A helical minibinder against mycoredoxin

An exposed tryptophan marks this site on mycoredoxin, a small redox protein. It sits in a loop just ahead of the Cys-Gly-Tyr-Cys motif, where the chain turns into a helix. A 72-residue minibinder modelled against this surface was altered stepwise, each variant being compared with the best design up to that point, called the reference. All structures and effects described here came from computation, and none was measured in the laboratory.

Target sequence: MDYTPAAGTITMFSTSWCGYCRRLKSQLDAQGIGYQEINIEEVEGTAELVASLNGGNQTVPTVIFPDGSTATNPSVSEVKARVAA

Starting binder sequence: SNDDAFEEALYELDDLAAKNSLAPHQLALKKLRKYKKVFAGLSEDYEERLEKMEKWLKRNIKALKKKIAAAQ

Here is the predicted structure of the unmutated complex.
Amino acid sequence: MDYTPAAGTITMFSTSWCGYCRRLKSQLDAQGIGYQEINIEEVEGTAELVASLNGGNQTVPTVIFPDGSTATNPSVSEVKARVAA
Amino acid sequence: SNDDAFEEALYELDDLAAKNSLAPHQLALKKLRKYKKVFAGLSEDYEERLEKMEKWLKRNIKALKKKIAAAQ
């Protein structure tokens, strides 16, 4: 499954309990930055994918940018800068 | 407020769970169980989120223990 997002948007891996995830979503909404959210509790294979990106830990939020690069628990400022690149 | 206190508790738990090691995960689970008592009866949202995180932490702890055992 290819999770690379459309230009100008991001893919965010999350869980329903994640505090940082809720905070980042709120900040992205305020900035008008589009995202598709993938809940790793619900979508098979995604917990393993996130673990592979984070040294074996299923750390959320984990973000994929349109260029295919990733970030673990980025600030909204980092997302804004990288989604525009 | 209760929402602010709860989110601060979740940030603490998120920080511990982000570490790729057994001891921080075990500490997160211990703290989470105390938070279940602190926030009991205040919100179905709080209770649901803590229950889901507890299941996730238990799965991760089991997986980490298995990795440690395999490396012995």
């Amino acid at each position: 499954m290819d999770y690379t997002p459309a230009a100008g948007t991001i893919t965010m891996f999350s869980t329903s309990w994640c505090g940082y995830c809720r905070r980042l979503k709120s900040q992205l909404d305020a900035q008008g930055i589009g995202y598709q959210e993938i809940n790793i509790e619900e979508v098979e294979g995604t917990a393993e994918l996130v673990a592979s990106l984070n040294g074996g830990n299923q750390t959320v939020p984990t973000v994929i940018f349109p260029d295919g690069s990733t970030a673990t628990n980025p600030s909204v400022s980092e997302v804004k800068a990288r989604v525009a690149a | 407020s209760n929402d602010d206190a709860f989110e601060e508790a979740l940030y603490e738990l998120d920080d511990l769970a982000a570490k790729n090691s057994l001891a921080p995960h075990q500490l997160a689970l211990k703290k989470l169980r105390k938070y279940k008592k602190v926030f009991a009866g205040l919100s179905e949202d709080y209770e649901e989120r803590l229950e889901k995180m507890e299941k996730w932490l238990k799965r991760n702890i089991k997986a980490l223990k298995k990795k440690i055992a395999a490396a012995q």

In the starting model, the binder's first helix brought L10, Y11, D14 and D15 against the target helix that carries G19, Y20 and R23. The third helix lined up R49, M53 and W56 along the target's tryptophan, W17, while binder D45 formed a salt bridge with target R22. In another target loop, N57 made hydrogen bonds to the binder's H25 and N60 and to its backbone at A17 and A18.

The first change was R49→G, in the binder's third helix, and it greatly reduced predicted binding. The arginine had lain against target W17 and R22 and donated a hydrogen bond to the W17 backbone. With glycine, the binder could not be placed reliably on the target. Glycine offers no side chain for those contacts and also tends to destabilize a helix, so either loss may have contributed.

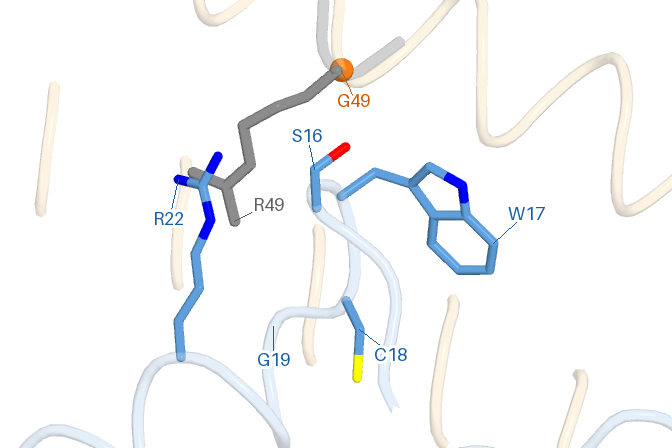
R49→G beside target S16, W17 and R22, with the old side chain in gray, the new residue in orange and the target's residues in blue. Only one of the repeated predictions is pictured each time, with dashes for its possible hydrogen bonds; some don't hold up in repeat predictions, and the text doesn't count them.

One turn along the same helix, M53→I had a strongly negative predicted effect. The methionine had rested against target W17, and the variant gave no dependable model of the complex. Isoleucine is similarly hydrophobic, but it branches close to the backbone and probably could not follow the indole surface as a long, flexible side chain can.

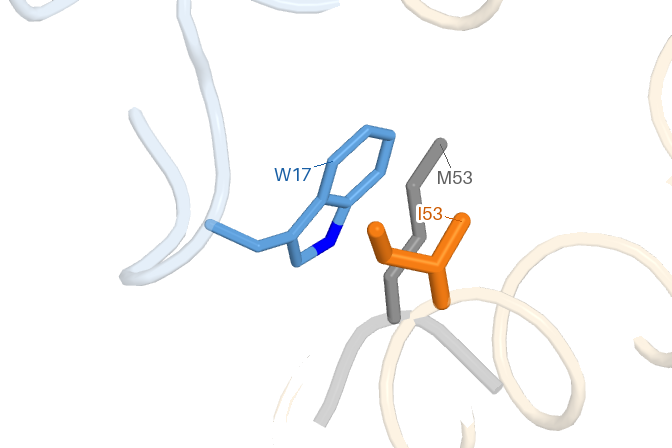
The binder's M53→I change next to target W17.

The variant Y11→Q, in the first helix, was predicted to bind far more weakly. The tyrosine had covered G19, Y20 and R23 on the target helix, and without it the binder's position became uncertain. A narrow, polar glutamine was presumably a poor substitute for a broad ring on that surface.

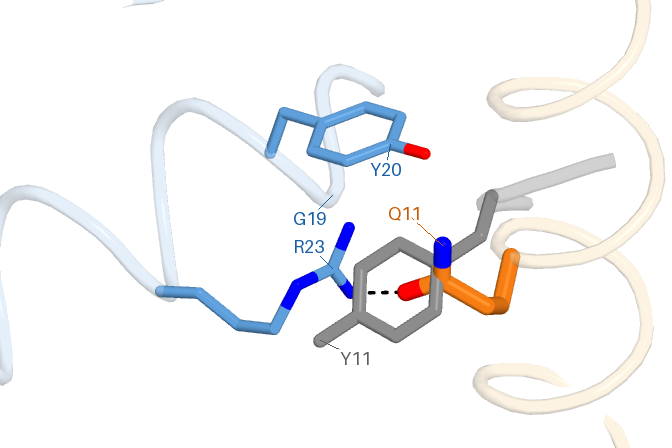
Y11→Q on the binder, facing target G19, Y20 and R23.

With A18→H, at the end of the first helix, predicted binding was reduced. The alanine's backbone had hydrogen-bonded to target N57, whereas the histidine reached target Y20, T59 and N73 and bonded to the backbone of V60. Contacts shifted elsewhere too: binder L10 moved from target G19 to W17, binder N20 traded target N57 for T59, binder K52 met target E41, and binder D45 lost its salt bridge to target R22. The larger residue seems to have displaced the binder, at a cost the new contacts did not repay.

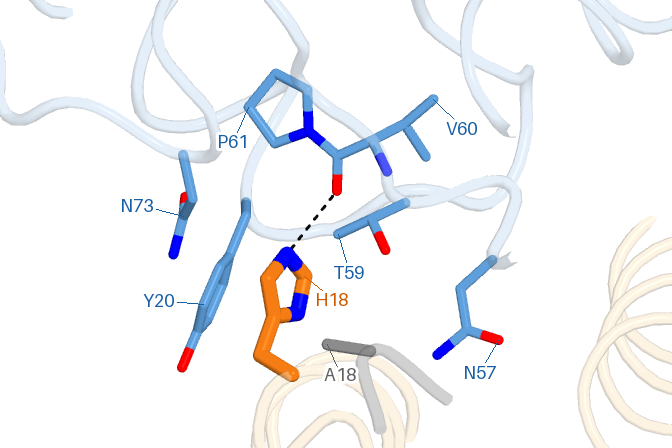
A18→H on the binder, among target Y20, N57, T59, V60 and N73.

In the third helix, W56→F greatly improved predicted binding, and this variant became the reference. The tryptophan had contacted target W17 and Q58 and made a hydrogen bond to Q58. Phenylalanine kept contact with both residues while giving up the bond. The contacts alone do not explain the gain, although the smaller ring may have fitted the space more comfortably.

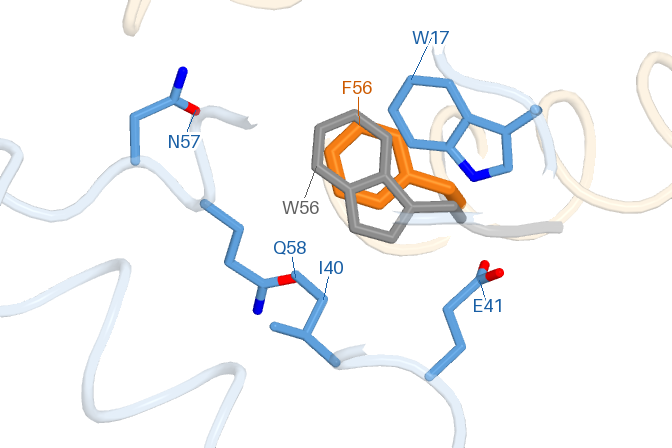
The binder's W56→F change, with target W17, E41, N57 and Q58 around it.

On that background, R49→W had a large negative effect on predicted binding. In the reference, the arginine touched target W17 and R22, and its hydrogen bond now went to the backbone of target S16. Tryptophan spread over target S16, W17, C18 and R22 without making that bond. Across the interface, binder A17 and A18 lost their hydrogen bonds to target N57, as did binder N20 to target G55, suggesting that the bulky ring had levered the binder out of position.

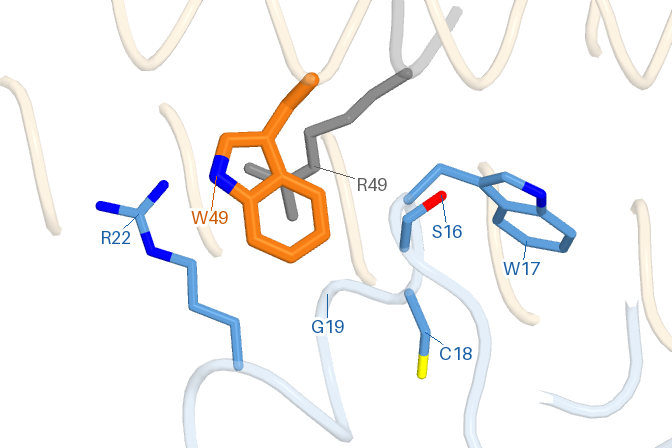
R49→W on the binder, alongside target S16, W17, C18 and R22.

The F56→L variant was predicted to bind much more weakly. Where the phenylalanine had been seated against target W17 and Q58, leucine yielded no trustworthy arrangement of the two proteins. Hydrophobicity alone was apparently insufficient, and a flat aromatic ring may be the better partner for the target's indole.

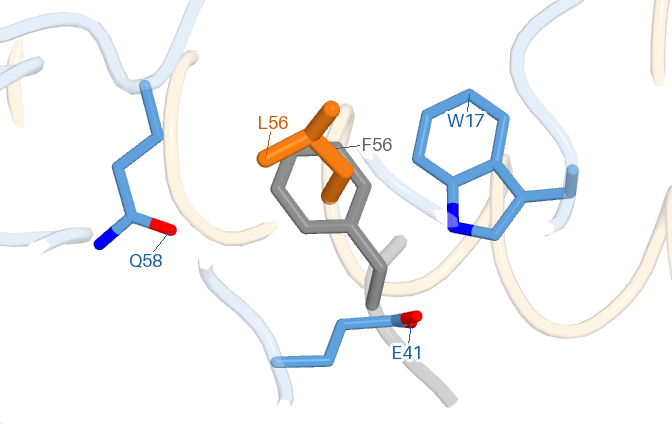
F56→L on the binder, near target W17, E41 and Q58.

Reversing a charge with R49→E sharply reduced predicted binding. The arginine sat close to the like-charged target R22, so a glutamate might have been expected to help, yet no convincing complex emerged. Its carboxylate cannot donate a hydrogen bond to the target S16 backbone, and the shorter side chain offers less surface to W17. Those roles probably outweighed any repulsion.

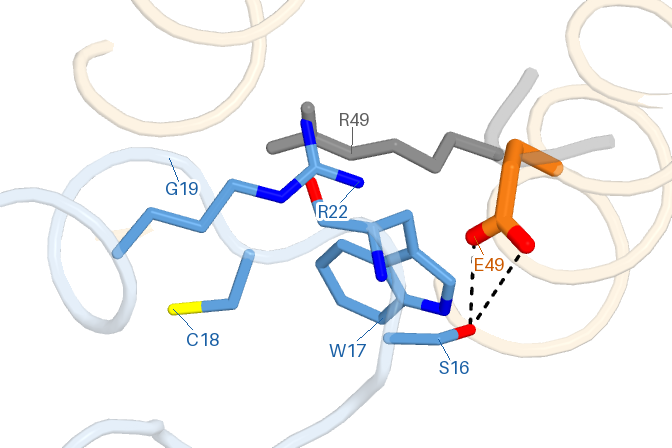
The binder's R49→E change beside target S16, W17 and R22.

For F56→M, the predicted effect was strongly negative. Once the ring that met target W17 and Q58 was gone, the binder had no well-defined placement. Methionine served against the same tryptophan from binder position 53, but here it may have lacked the necessary rigidity and flat shape.

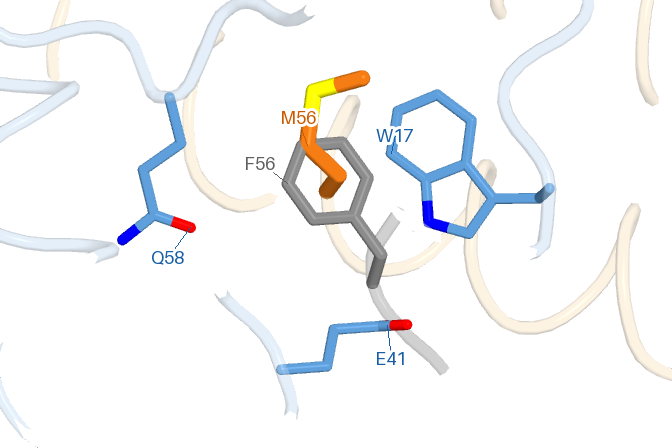
F56→M on the binder, with target W17, E41 and Q58.

In the loop after the binder's first helix, K19→E improved predicted binding and was carried into the reference. Lysine and glutamate alike only grazed target N57, so direct contacts do not account for the result. A longer-range electrostatic effect is possible, but the models did not establish one.

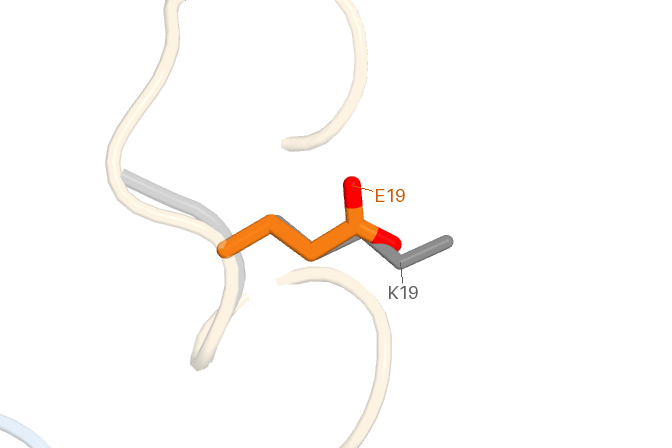
K19→E in the binder loop, with no target residue near enough to be drawn.

Restoring the original ring with F56→W gave a variant predicted to bind far more weakly. The tryptophan again lay against target W17 and Q58 and recovered its hydrogen bond to Q58. The preference for phenylalanine thus held in both directions, and the extra bond apparently did not compensate for whatever the larger ring cost.

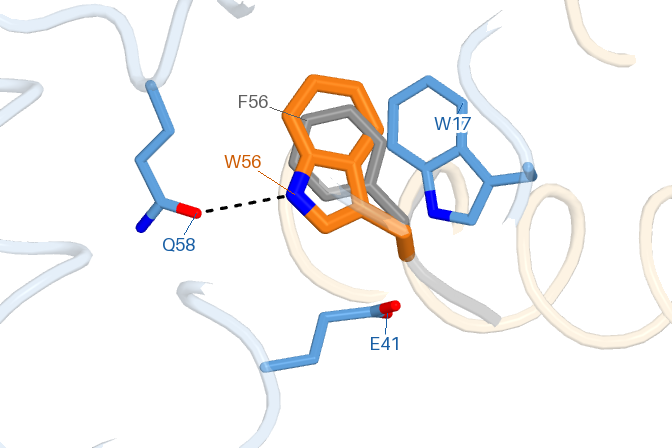
The binder's F56→W change next to target W17, E41 and Q58.

Farther along the third helix, N60→Q had a positive predicted effect, and it joined F56 and E19 in the reference. The asparagine had hydrogen-bonded to target N57, while the glutamine merely brushed target Q58. That exchange offers no obvious reason for an improvement. Glutamine is generally more at home in a helix than asparagine, so the benefit may have arisen within the binder.

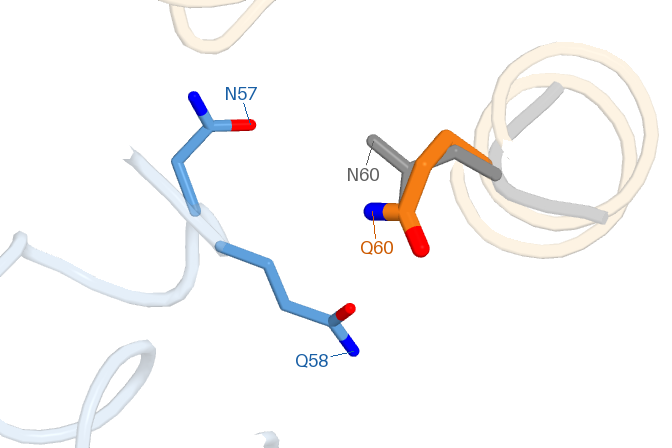
N60→Q on the binder, near target N57 and Q58.

The reversion E19→K left predicted binding essentially unchanged, and the reference kept its glutamate. Either residue made only marginal contact with target N57. With Q60 present, the charge at binder position 19 seemed to matter little, which cautions against reading the earlier gain as a firm preference for an acid.

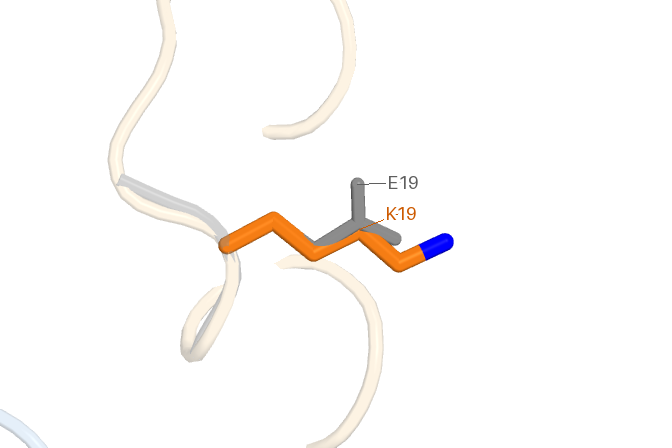
E19→K in the binder loop, where no target residue lies close enough to be shown.

When F56→M was made again, now alongside E19 and Q60, predicted binding was greatly reduced. Removing the phenyl ring from target W17 and Q58 once more left the complex poorly defined. The intervening changes had evidently not relieved the dependence on that ring.

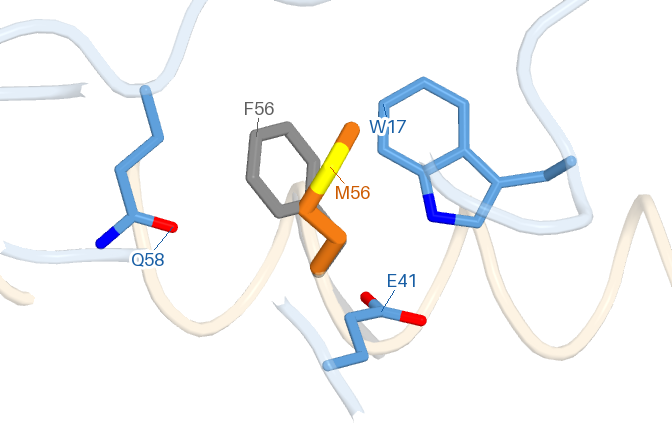
F56→M with target W17, E41 and Q58, the variant being superimposed on the earlier design's pose.

In the first helix, L10→Y had a strongly negative predicted effect. The leucine had sat against target G19, and no reliable binding geometry was found with tyrosine. A glycine lets a partner helix approach the backbone closely, so there was probably too little room for a long ring with a polar tip.

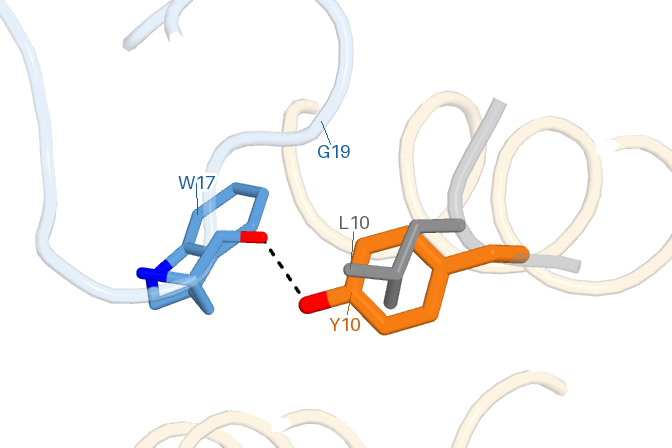
L10→Y on the binder, opposite target W17 and G19.

The variant carrying R49→H was predicted to bind much more weakly. Histidine preserved the hydrogen bond to the target S16 backbone and the contact with W17, but no longer reached target R22, which binder F6 now touched. Binder A17 and N20 lost their respective hydrogen bonds to target N57 and G55, and binder F56 came away from target Q58. Keeping the local bond was therefore not enough, and arginine's length and flexibility probably helped the rest of the interface stay aligned.

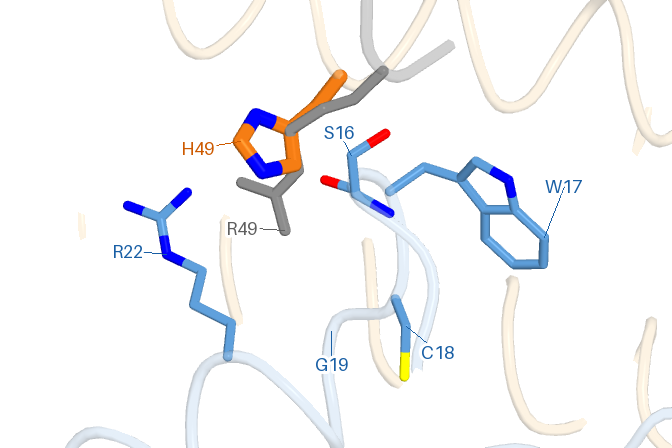
The binder's R49→H change, with target S16, W17 and R22.

With N20→S, in the binder loop, predicted binding stayed about the same, and the change was not adopted. Serine remained against target N57 but lacked the asparagine's hydrogen bond to the backbone of target G55. That bond appeared to contribute little by itself, perhaps because water can readily replace it at the edge of an interface.

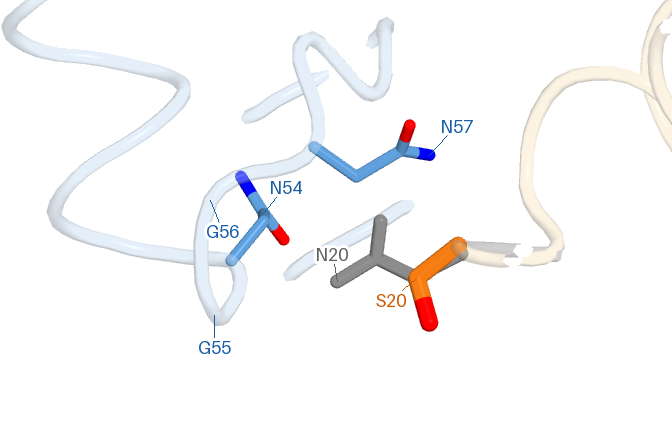
N20→S on the binder, beside target N54, G55, G56 and N57.

The best design overall was K19→E/W56→F/N60→Q, which was predicted to bind far more tightly than the starting binder and had a confidently modelled interface. It retained most of the original contacts and also showed a salt bridge from binder R59 to target E41, whose contribution was not tested separately.

Final binder sequence: SNDDAFEEALYELDDLAAENSLAPHQLALKKLRKYKKVFAGLSEDYEERLEKMEKFLKRQIKALKKKIAAAQ

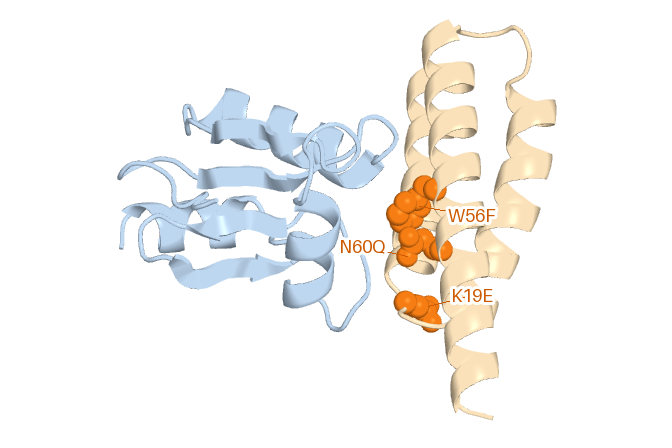
The whole final complex, with the target in pale blue, the binder in pale orange and the side chains that differ from the start as orange spheres.

Taken together, the predictions favored a binder that surrounds target W17 with closely fitted side chains from its third helix. Position 49 called for the long hydrogen-bond donor arginine, despite the nearby target R22, and position 53 for flexible methionine over branched isoleucine. At position 56, phenylalanine did far better than larger tryptophan or nonaromatic leucine and methionine. Against the target helix around G19 and Y20, the models preferred a compact leucine at binder position 10 and an aromatic tyrosine at 11. The binder's D14, D15 and D45 supplied polar contacts to that helix in the starting and final models, but were never varied.

Near the target's N57 loop, the predictions favored a small alanine at binder position 18 and glutamine at 60, while positions 19 and 20 were more forgiving. They argued against adding bulk at 10 or 18, replacing the arginine at 49, or choosing a side chain merely because it adds a hydrogen bond. At this site, the fit around the tryptophan and the adjoining helix appeared to matter most.